# Refining a minibinder against a DksA C4-type domain protein

The starting design is a 78-residue minibinder that lays its third strand along a loop of the target, a DksA C4-type domain-containing protein from Hyphomicrobiales.

Starting design: MTLDEYVDEALAQYPEEAREAVKRALREQGVSPDEIDKPKEDYVVSRDGVALKVNGIYFLFDIDEELRRLGYPVFTIQ

Target: MLAVDRWIKKHPEWFDRPRIEIEEGHEGWRQLIDNAFEAVEEVLSMHSGEYFRVVQVKEKFGGLRIYFREEGRPQEASARLQEIMNDAEARSRRICEICGAPARLGLKDSTFSVRCGACAPDGWKPVETSAECPERPEIQ

Computed backbone of the complex, before any changes:
């Protein structure tokens, strides 16, 4: 049904009271979510730890964000887990959340969403974004 | 709603020092101290932070990233 439900069934220990906020209307990201959690499986199989727990799965500025907590692993394994989720978020900005086709981030009123042309609602317009603030001091 | 009210509500579980640092950072980005929830030409307020529109590009001020930069644990729940 929902992409995350598969993973809740497979690894119930990862999902102790998570906030799953993308279960409806985000089927276009199913493969993206599967790829992320498959990569997590690989890290956890190679590195014992105290736990791994998904805290929240959400849309953040229109992109996919998976937040988690974990302990008991070497720094490189912890960094890899964070990298997996950062990569998923980056890729989500090019994948239509509805159907999975190539897409762009856009804005309608105060709501960001990633849509292809066929799935874009009326009033939605593509936008360009940057993570780096233009008004921060230049470093010379 | 004011900038201060927005940050105090969003970061209620953080110490005052962290909340004040985020308020300062948002003001330095040009977010108005008053009526931030009303439509503005230069930015959009969302629950994740602020998107600043400069020359047709939206620059994302992510509250979670600012907290991490300041050395606080990031808790993503509202």
């Amino acid at each position: 049904m929902l992409a995350v439900d598969r993973w809740i069934k497979k690894h119930p220990e990862w999902f102790d009271r998570p906030r799953i906020e993308i279960e409806e209307g985000h089927e276009g990201w199913r493969q993206l979510i599967d790829n992320a959690f498959e990569a997590v499986e690989e890290v956890l199989s190679m590195h014992s730890g105290e736990y791994f727990r998904v805290v929240q799965v959400k849309e953040k500025f229109g992109g996919l964000r998976i937040y988690f907590r974990e302990e008991g692993r070497p720094q490189e394994a912890s960094a890899r887990l964070q990298e997996i989720m950062n990569d998923a978020e980056a890729r989500s900005r090019r994948i239509c959340e509805i159907c999975g086709a190539p897409a762009r981030l856009g804005l309608k009123d105060s709501t960001f969403s990633v849509r292809c042309g066929a799935c874009a609602p009326d009033g939605w317009k593509p936008v360009e974004t940057s993570a780096e603030c233009p008004e921060r001091p230049e470093i010379q | 709603m004011t900038l201060d009210e927005y940050v105090d509500e969003a970061l209620a579980q953080y110490p005052e020092e962290a909340r004040e640092a985020v308020k300062r950072a948002l003001r330095e980005q040009g977010v108005s101290p008053d009526e931030i929830d009303k439509p503005k030409e230069d930015y959009v307020v969302s629950r994740d932070g602020v998107a600043l529109k400069v020359n047709g590009i939206y620059f994302l001020f992510d509250i979670d990233e600012e907290l991490r930069r300041l050395g606080y644990p990031v808790f993503t729940i509202q």

Residues belong to the binder unless labelled as the target's. Tyr58 makes backbone hydrogen bonds with target Glu128 and Ser130, while Ile57, Phe59 and Leu60 pack along the same stretch. Asp48, Asp62 and Asp64 form salt bridges with a basic patch at target Lys58 and Lys60. All structures and outcomes here are computed predictions, with no experimental confirmation.

Each trial modifies the baseline, meaning the best design so far.

## Trial 1

Replacing Gln29 with Asn in the second helix leaves predicted binding about the same. Gln29 only grazes target Cys133 and Arg136, and the shorter amide still brushes the arginine, so little seems to be at stake. The baseline stays.

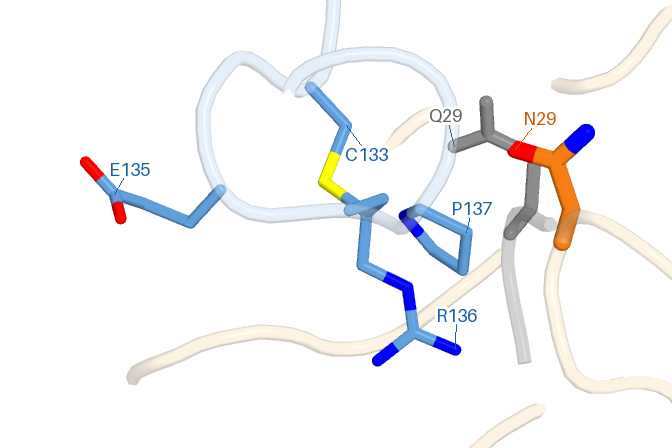
Gln29 to Asn, with the old side chain gray, the new one orange, and target Cys133, Glu135, Arg136 and Pro137 blue. The close-ups each come from a single predicted structure, whose polar contacts are dashed; a bond that most other predictions lack is treated as absent in the text.

## Trial 2

Ile77 to Val, in the tail, comes out level in the prediction and is not kept. Removing a methyl group loses the packing against target Arg19, which suggests that this contact contributes little.

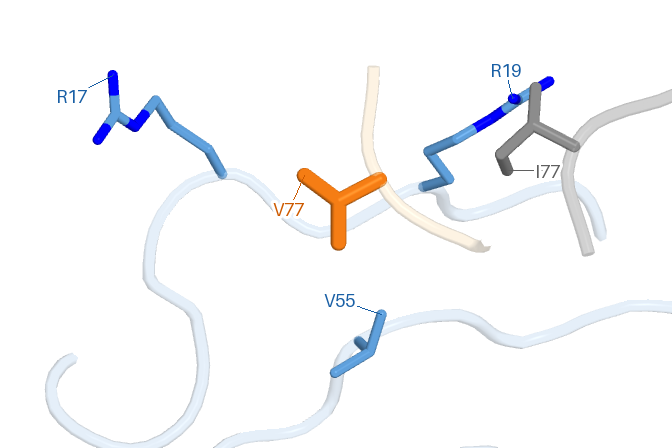
Ile77 to Val, with target Arg17, Arg19 and Val55.

## Trial 3

Gly49 to Val with Arg69 to Asp is predicted to weaken binding and is dropped. Gly49 sits in a loop skimming target Phe61, while helical Arg69 has no steady partner. The variant cannot be placed reliably. Branched valine may strain the loop, but the charge reversal could also matter.

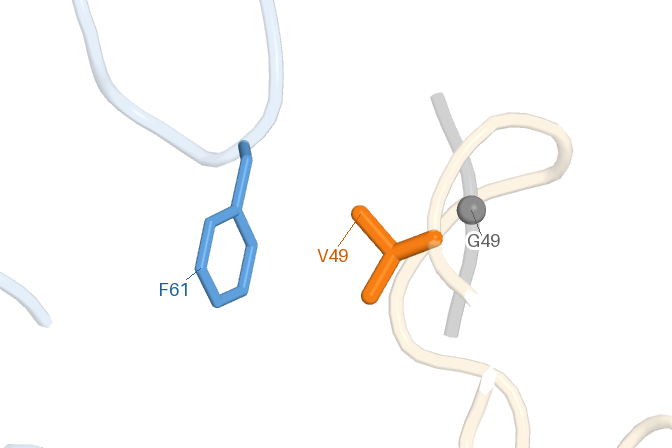
Gly49 to Val, with target Phe61.

## Trial 4

Phe59 to Met, Asp64 to Met and Thr76 to Met make a far poorer predicted binder, so the baseline stands. Phe59 lies against target Ser130 and Glu132 through Pro134, Asp64 bonds to target Lys60 and Tyr67, and Thr76 is peripheral. The new pose is uncertain, but methionine's inability to form the aspartate's salt bridge is one plausible cost.

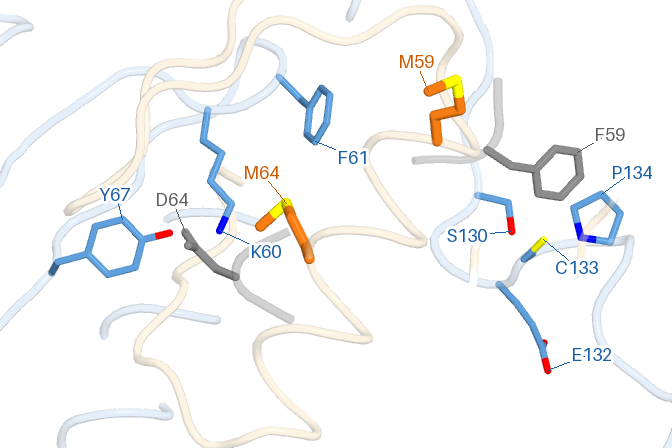
Phe59 to Met and Asp64 to Met, with target Lys60, Tyr67, Ser130 and Cys133.

## Trial 5

With Ile57 to Lys and Leu60 to Lys, predicted binding is much weaker, and neither is kept. Both original strand residues rest on target Thr129, and Leu60 also covers target Phe61. The variant finds no dependable pose, perhaps because burying charge in this largely nonpolar contact is costly.

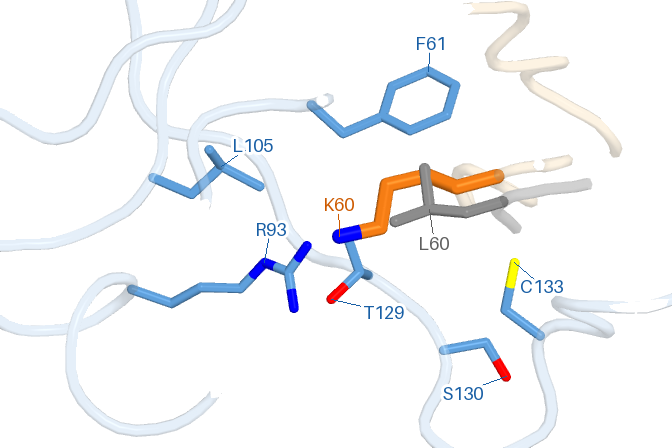
Leu60 to Lys, with target Phe61, Thr129 and Ser130.

## Trial 6

Ala18 to Met, in the second helix, is predicted to strengthen binding and becomes the baseline. Alanine has no steady contact, whereas the longer, nonpolar methionine reaches target Ile139. The pose shifts, bringing Glu17 against target Ile139 and Ala21 against target Pro137 and Ile139, while Phe59 leaves target Glu132 and Pro134. The new helix packing apparently outweighs that loss.

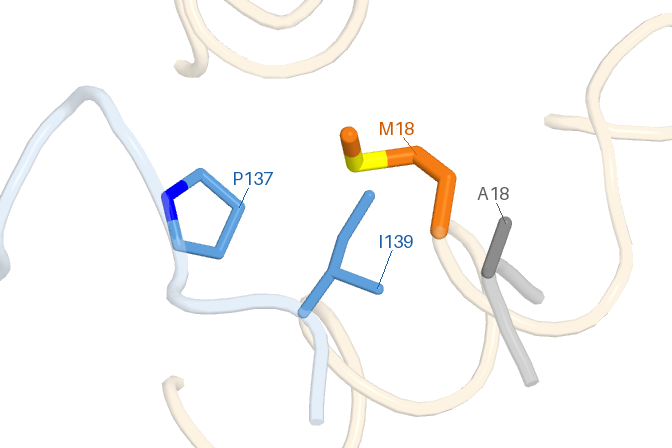
Ala18 to Met, with target Pro137 and Ile139.

## Trial 7

Glu17 to Pro, Arg47 to Lys and Arg68 to Gln come out ahead in the prediction, and all carry forward. In the loop, Lys47 forms a salt bridge with target Glu59, where the baseline's arginine has no steady partner. Pro17 keeps the contact with target Ile139, and position 68 stays off the interface. Elsewhere, Glu65 pairs with target Arg136. The new charge pairs may explain the gain, though no replacement is isolated.

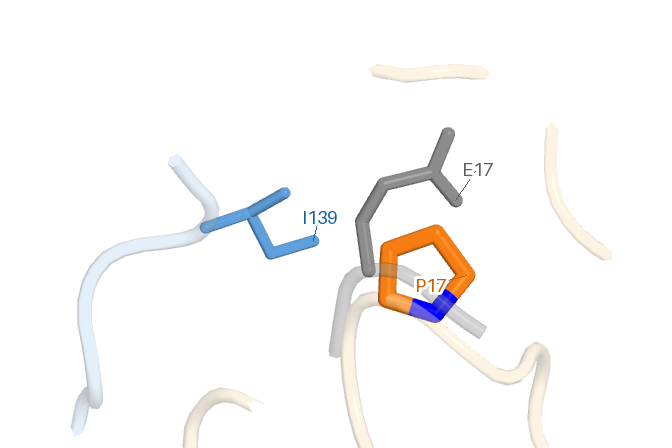
Glu17 to Pro, with target Ile139.

## Trial 8

Ala21 to Trp, Phe59 to Leu and Phe61 to Lys are predicted to weaken binding sharply and are discarded. The original residues together cover target Ser130, Cys133, Pro137 and Ile139. The variant's placement is unreliable, but tryptophan could crowd this surface, and lysine brings charge to a nonpolar contact.

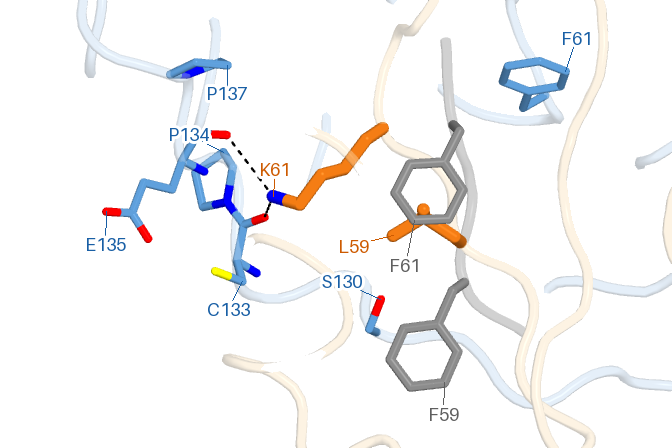
Binder Phe61 to Lys and Phe59 to Leu, with target Ser130, Cys133 and Pro137.

## Trial 9

Tyr58 to Arg with Phe61 to Leu falls far behind in the prediction, leaving the baseline unchanged. Tyr58 sets its ring against target Leu107 and Val127, while binder Phe61 meets target Cys133 and Pro137. No clear pose emerges. Arginine could make the same backbone bonds as tyrosine, so lost ring packing at either position is a reasonable suspect.

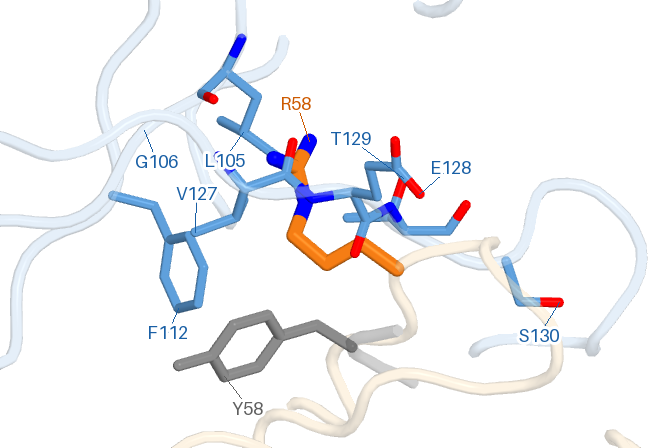
Tyr58 to Arg, with target Phe112 and Val127 through Ser130.

## Trial 10

The variant with Ile57 to Tyr, Tyr58 to Ala and Leu60 to Lys is expected to be a much weaker binder and is set aside. It alters the strand's packing against target Phe61, Leu107, Val127 and Thr129, and cannot be docked with confidence. Removing the ring at 58 and adding charge at 60 could each contribute, as could extra bulk at 57.

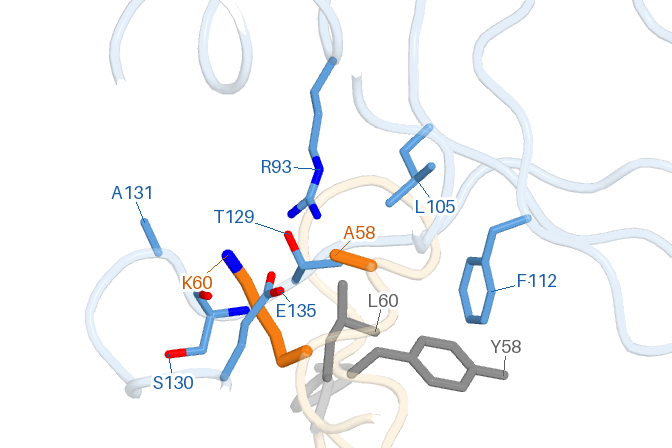
Leu60 to Lys and Tyr58 to Ala, with target Phe112, Thr129 and Glu135.

## Trial 11

Ser46 to Asn with Glu66 to Pro gives a better predicted binder and the new baseline. Serine only brushes the target, whereas the longer Asn46 rests against target Ser110 and hydrogen bonds to its backbone. Pro66, in the third helix, makes no steady contact. The pose shifts so that Asp64 bridges target Lys58 and Lys60, while Met18 and Ala21 lose their target packing. Either replacement could drive this trade.

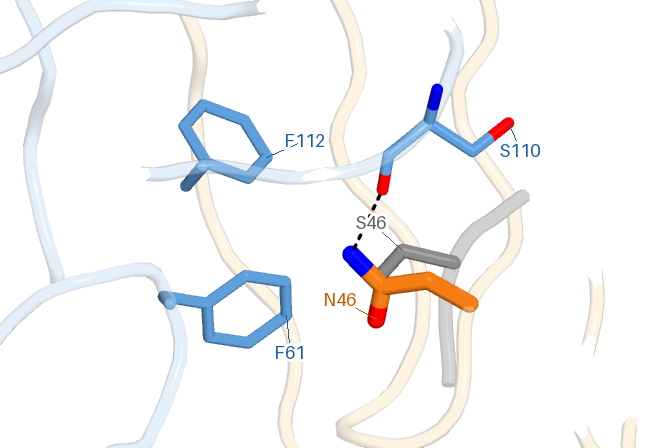
Ser46 to Asn, with target Phe61, Ser110 and Phe112.

## Trial 12

After Phe59 to Asn and Asp62 to Lys, predicted binding is far weaker, so the pair is rejected. Asn59 retains only a light touch on target Ser130. Further along the strand, Lys62 puts a positive charge beside target Lys60, where aspartate forms a salt bridge. Turning attraction into repulsion is the likelier cause.

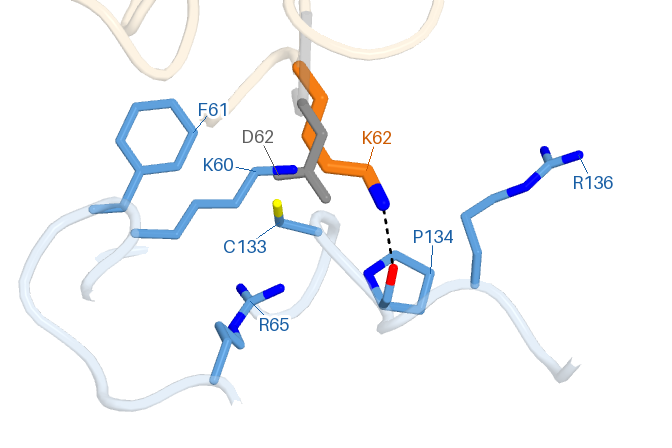
Asp62 to Lys, with target Lys60, Phe61 and Arg65.

## Trial 13

Gly56 to His with Asp62 to Glu comes out behind in the prediction and is not adopted. Loop position 56 hardly meets target Glu128 either way. Glu62 pairs with target Arg65 instead of target Lys60, the pose shifts, and Asp64 loses its bridge to target Lys58. This suggests that reach matters as well as charge.

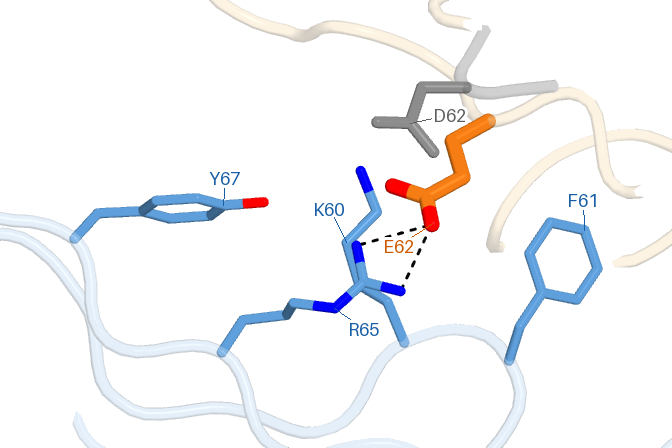
Asp62 to Glu, with target Lys60, Phe61, Arg65 and Tyr67.

## Trial 14

Glu35 to Gln with Phe59 to Asn is predicted to strengthen binding, and both enter the baseline. Loop position 35 has no steady target contact before or after, and Asn59 touches target Ser130 less than phenylalanine does. The contacts do not explain the gain, but the result points to Lys62 as the main problem in trial 12.

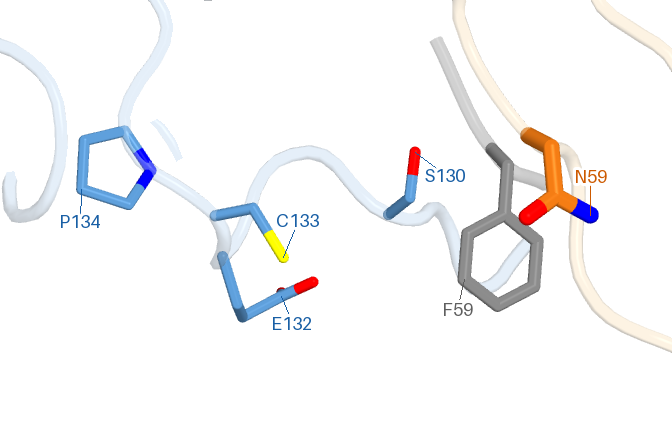
Phe59 to Asn, with target Ser130, Glu132, Cys133 and Pro134.

## Trial 15

Val45 to Leu, Lys47 to Arg and Asp48 to Glu yield a much poorer predicted binder, and the baseline holds. Position 45 still grazes target Ser110, and Glu48 keeps the contacts with target Lys60 and Phe61. Arg47, however, loses lysine's salt bridge and hydrogen bond to target Glu59, which is the most evident possible cause.

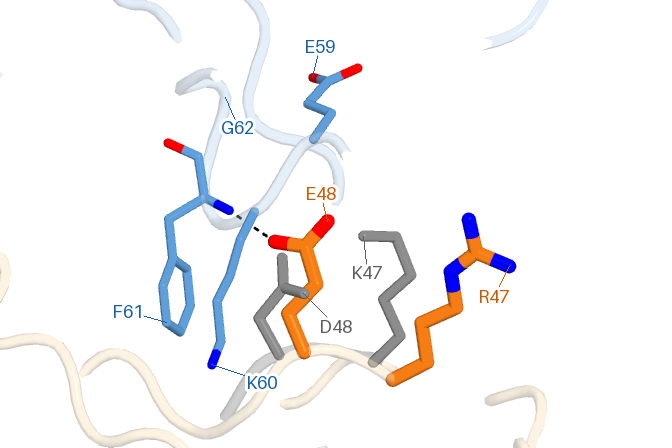
Asp48 to Glu and Lys47 to Arg, with target Glu59 through Gly62.

## Trial 16

Lys47 to Arg with Asp64 to Glu is predicted to weaken binding greatly and is not retained. Glu64 preserves the bridges to target Lys58 and Lys60, but Arg47 pairs with target Glu21 instead of target Glu59. As in trial 15, arginine's broad, flat tip seems a poor substitute for lysine's compact amine, although it is never tested alone.

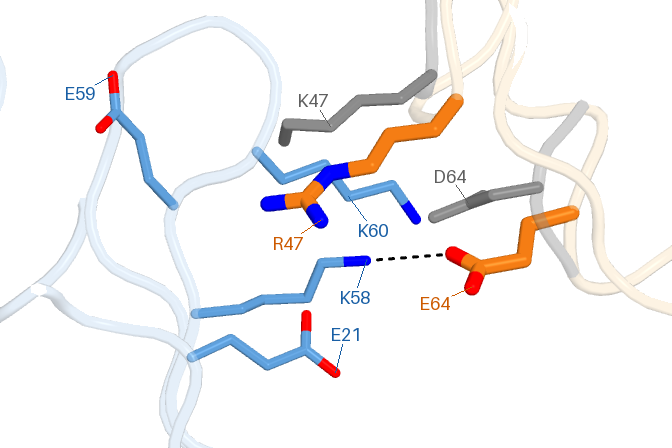
Asp64 to Glu and Lys47 to Arg, with target Glu21, Lys58, Glu59 and Lys60.

## Trial 17

Leu60 to Ala with Gln78 to Gly lands far behind in the prediction and is dropped. Ala60 still meets target Phe61 but loses the packing against target Thr129 and the backbone hydrogen bond to target Ser130. Terminal Gln78 gives up only a glancing contact, so the missing leucine bulk probably matters more.

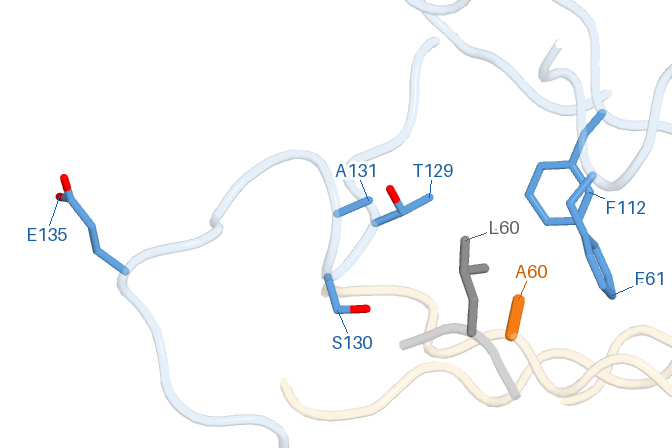
Leu60 to Ala, with target Phe61, Thr129 and Ser130.

## Trial 18

With Asn46 to Asp, Lys47 to Pro and Val50 to Lys, the design is expected to be a far weaker binder, and the baseline remains. Asn46 and Lys47 normally bond to target Ser110 and Glu59, while Val50 skims target Phe61. The new pose is uncertain, but proline cannot supply lysine's salt bridge and may distort the loop.

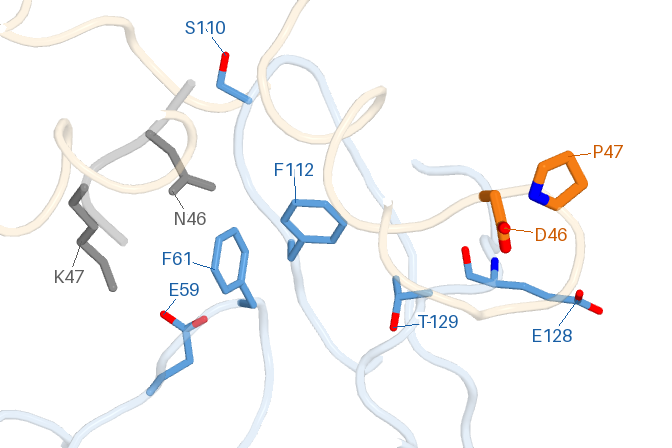
Lys47 to Pro and Asn46 to Asp, with target Glu59, Phe61 and Ser110.

## What this target wants from a binder

The best design comes from trial 14, with a confidently modelled interface and far stronger predicted binding than the start. Its new residues are Pro17, Met18, Gln35, Asn46, Lys47, Asn59, Pro66 and Gln68.

Final design: MTLDEYVDEALAQYPEPMREAVKRALREQGVSPDQIDKPKEDYVVNKDGVALKVNGIYNLFDIDEPLQRLGYPVFTIQ

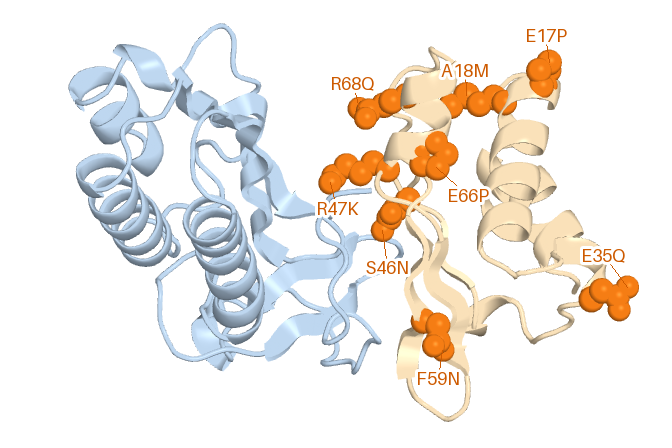
The final complex, with the target pale blue, the binder pale orange and side chains that differ from the start as orange spheres.

The predictions favor a strand paired with target Glu128 and Ser130, carrying an aromatic residue at 58 against target Leu107 and Val127 and a leucine-sized hydrophobe at 60 against target Phe61 and Thr129. Position 59 need not be aromatic.

They also favor closely fitted polar partners: aspartate at 62 for target Lys60, an acid at 64 for target Lys58 and Lys60, lysine at 47 for target Glu59, and asparagine at 46 for target Ser110.

Because most replacements come in groups, these preferences are inferences. Within that limit, the predictions argue against positive charge at 60 or 62, shrinking 58 or 60, and assuming that same-charge replacements, such as arginine at 47 or glutamate at 62, will keep the same partners.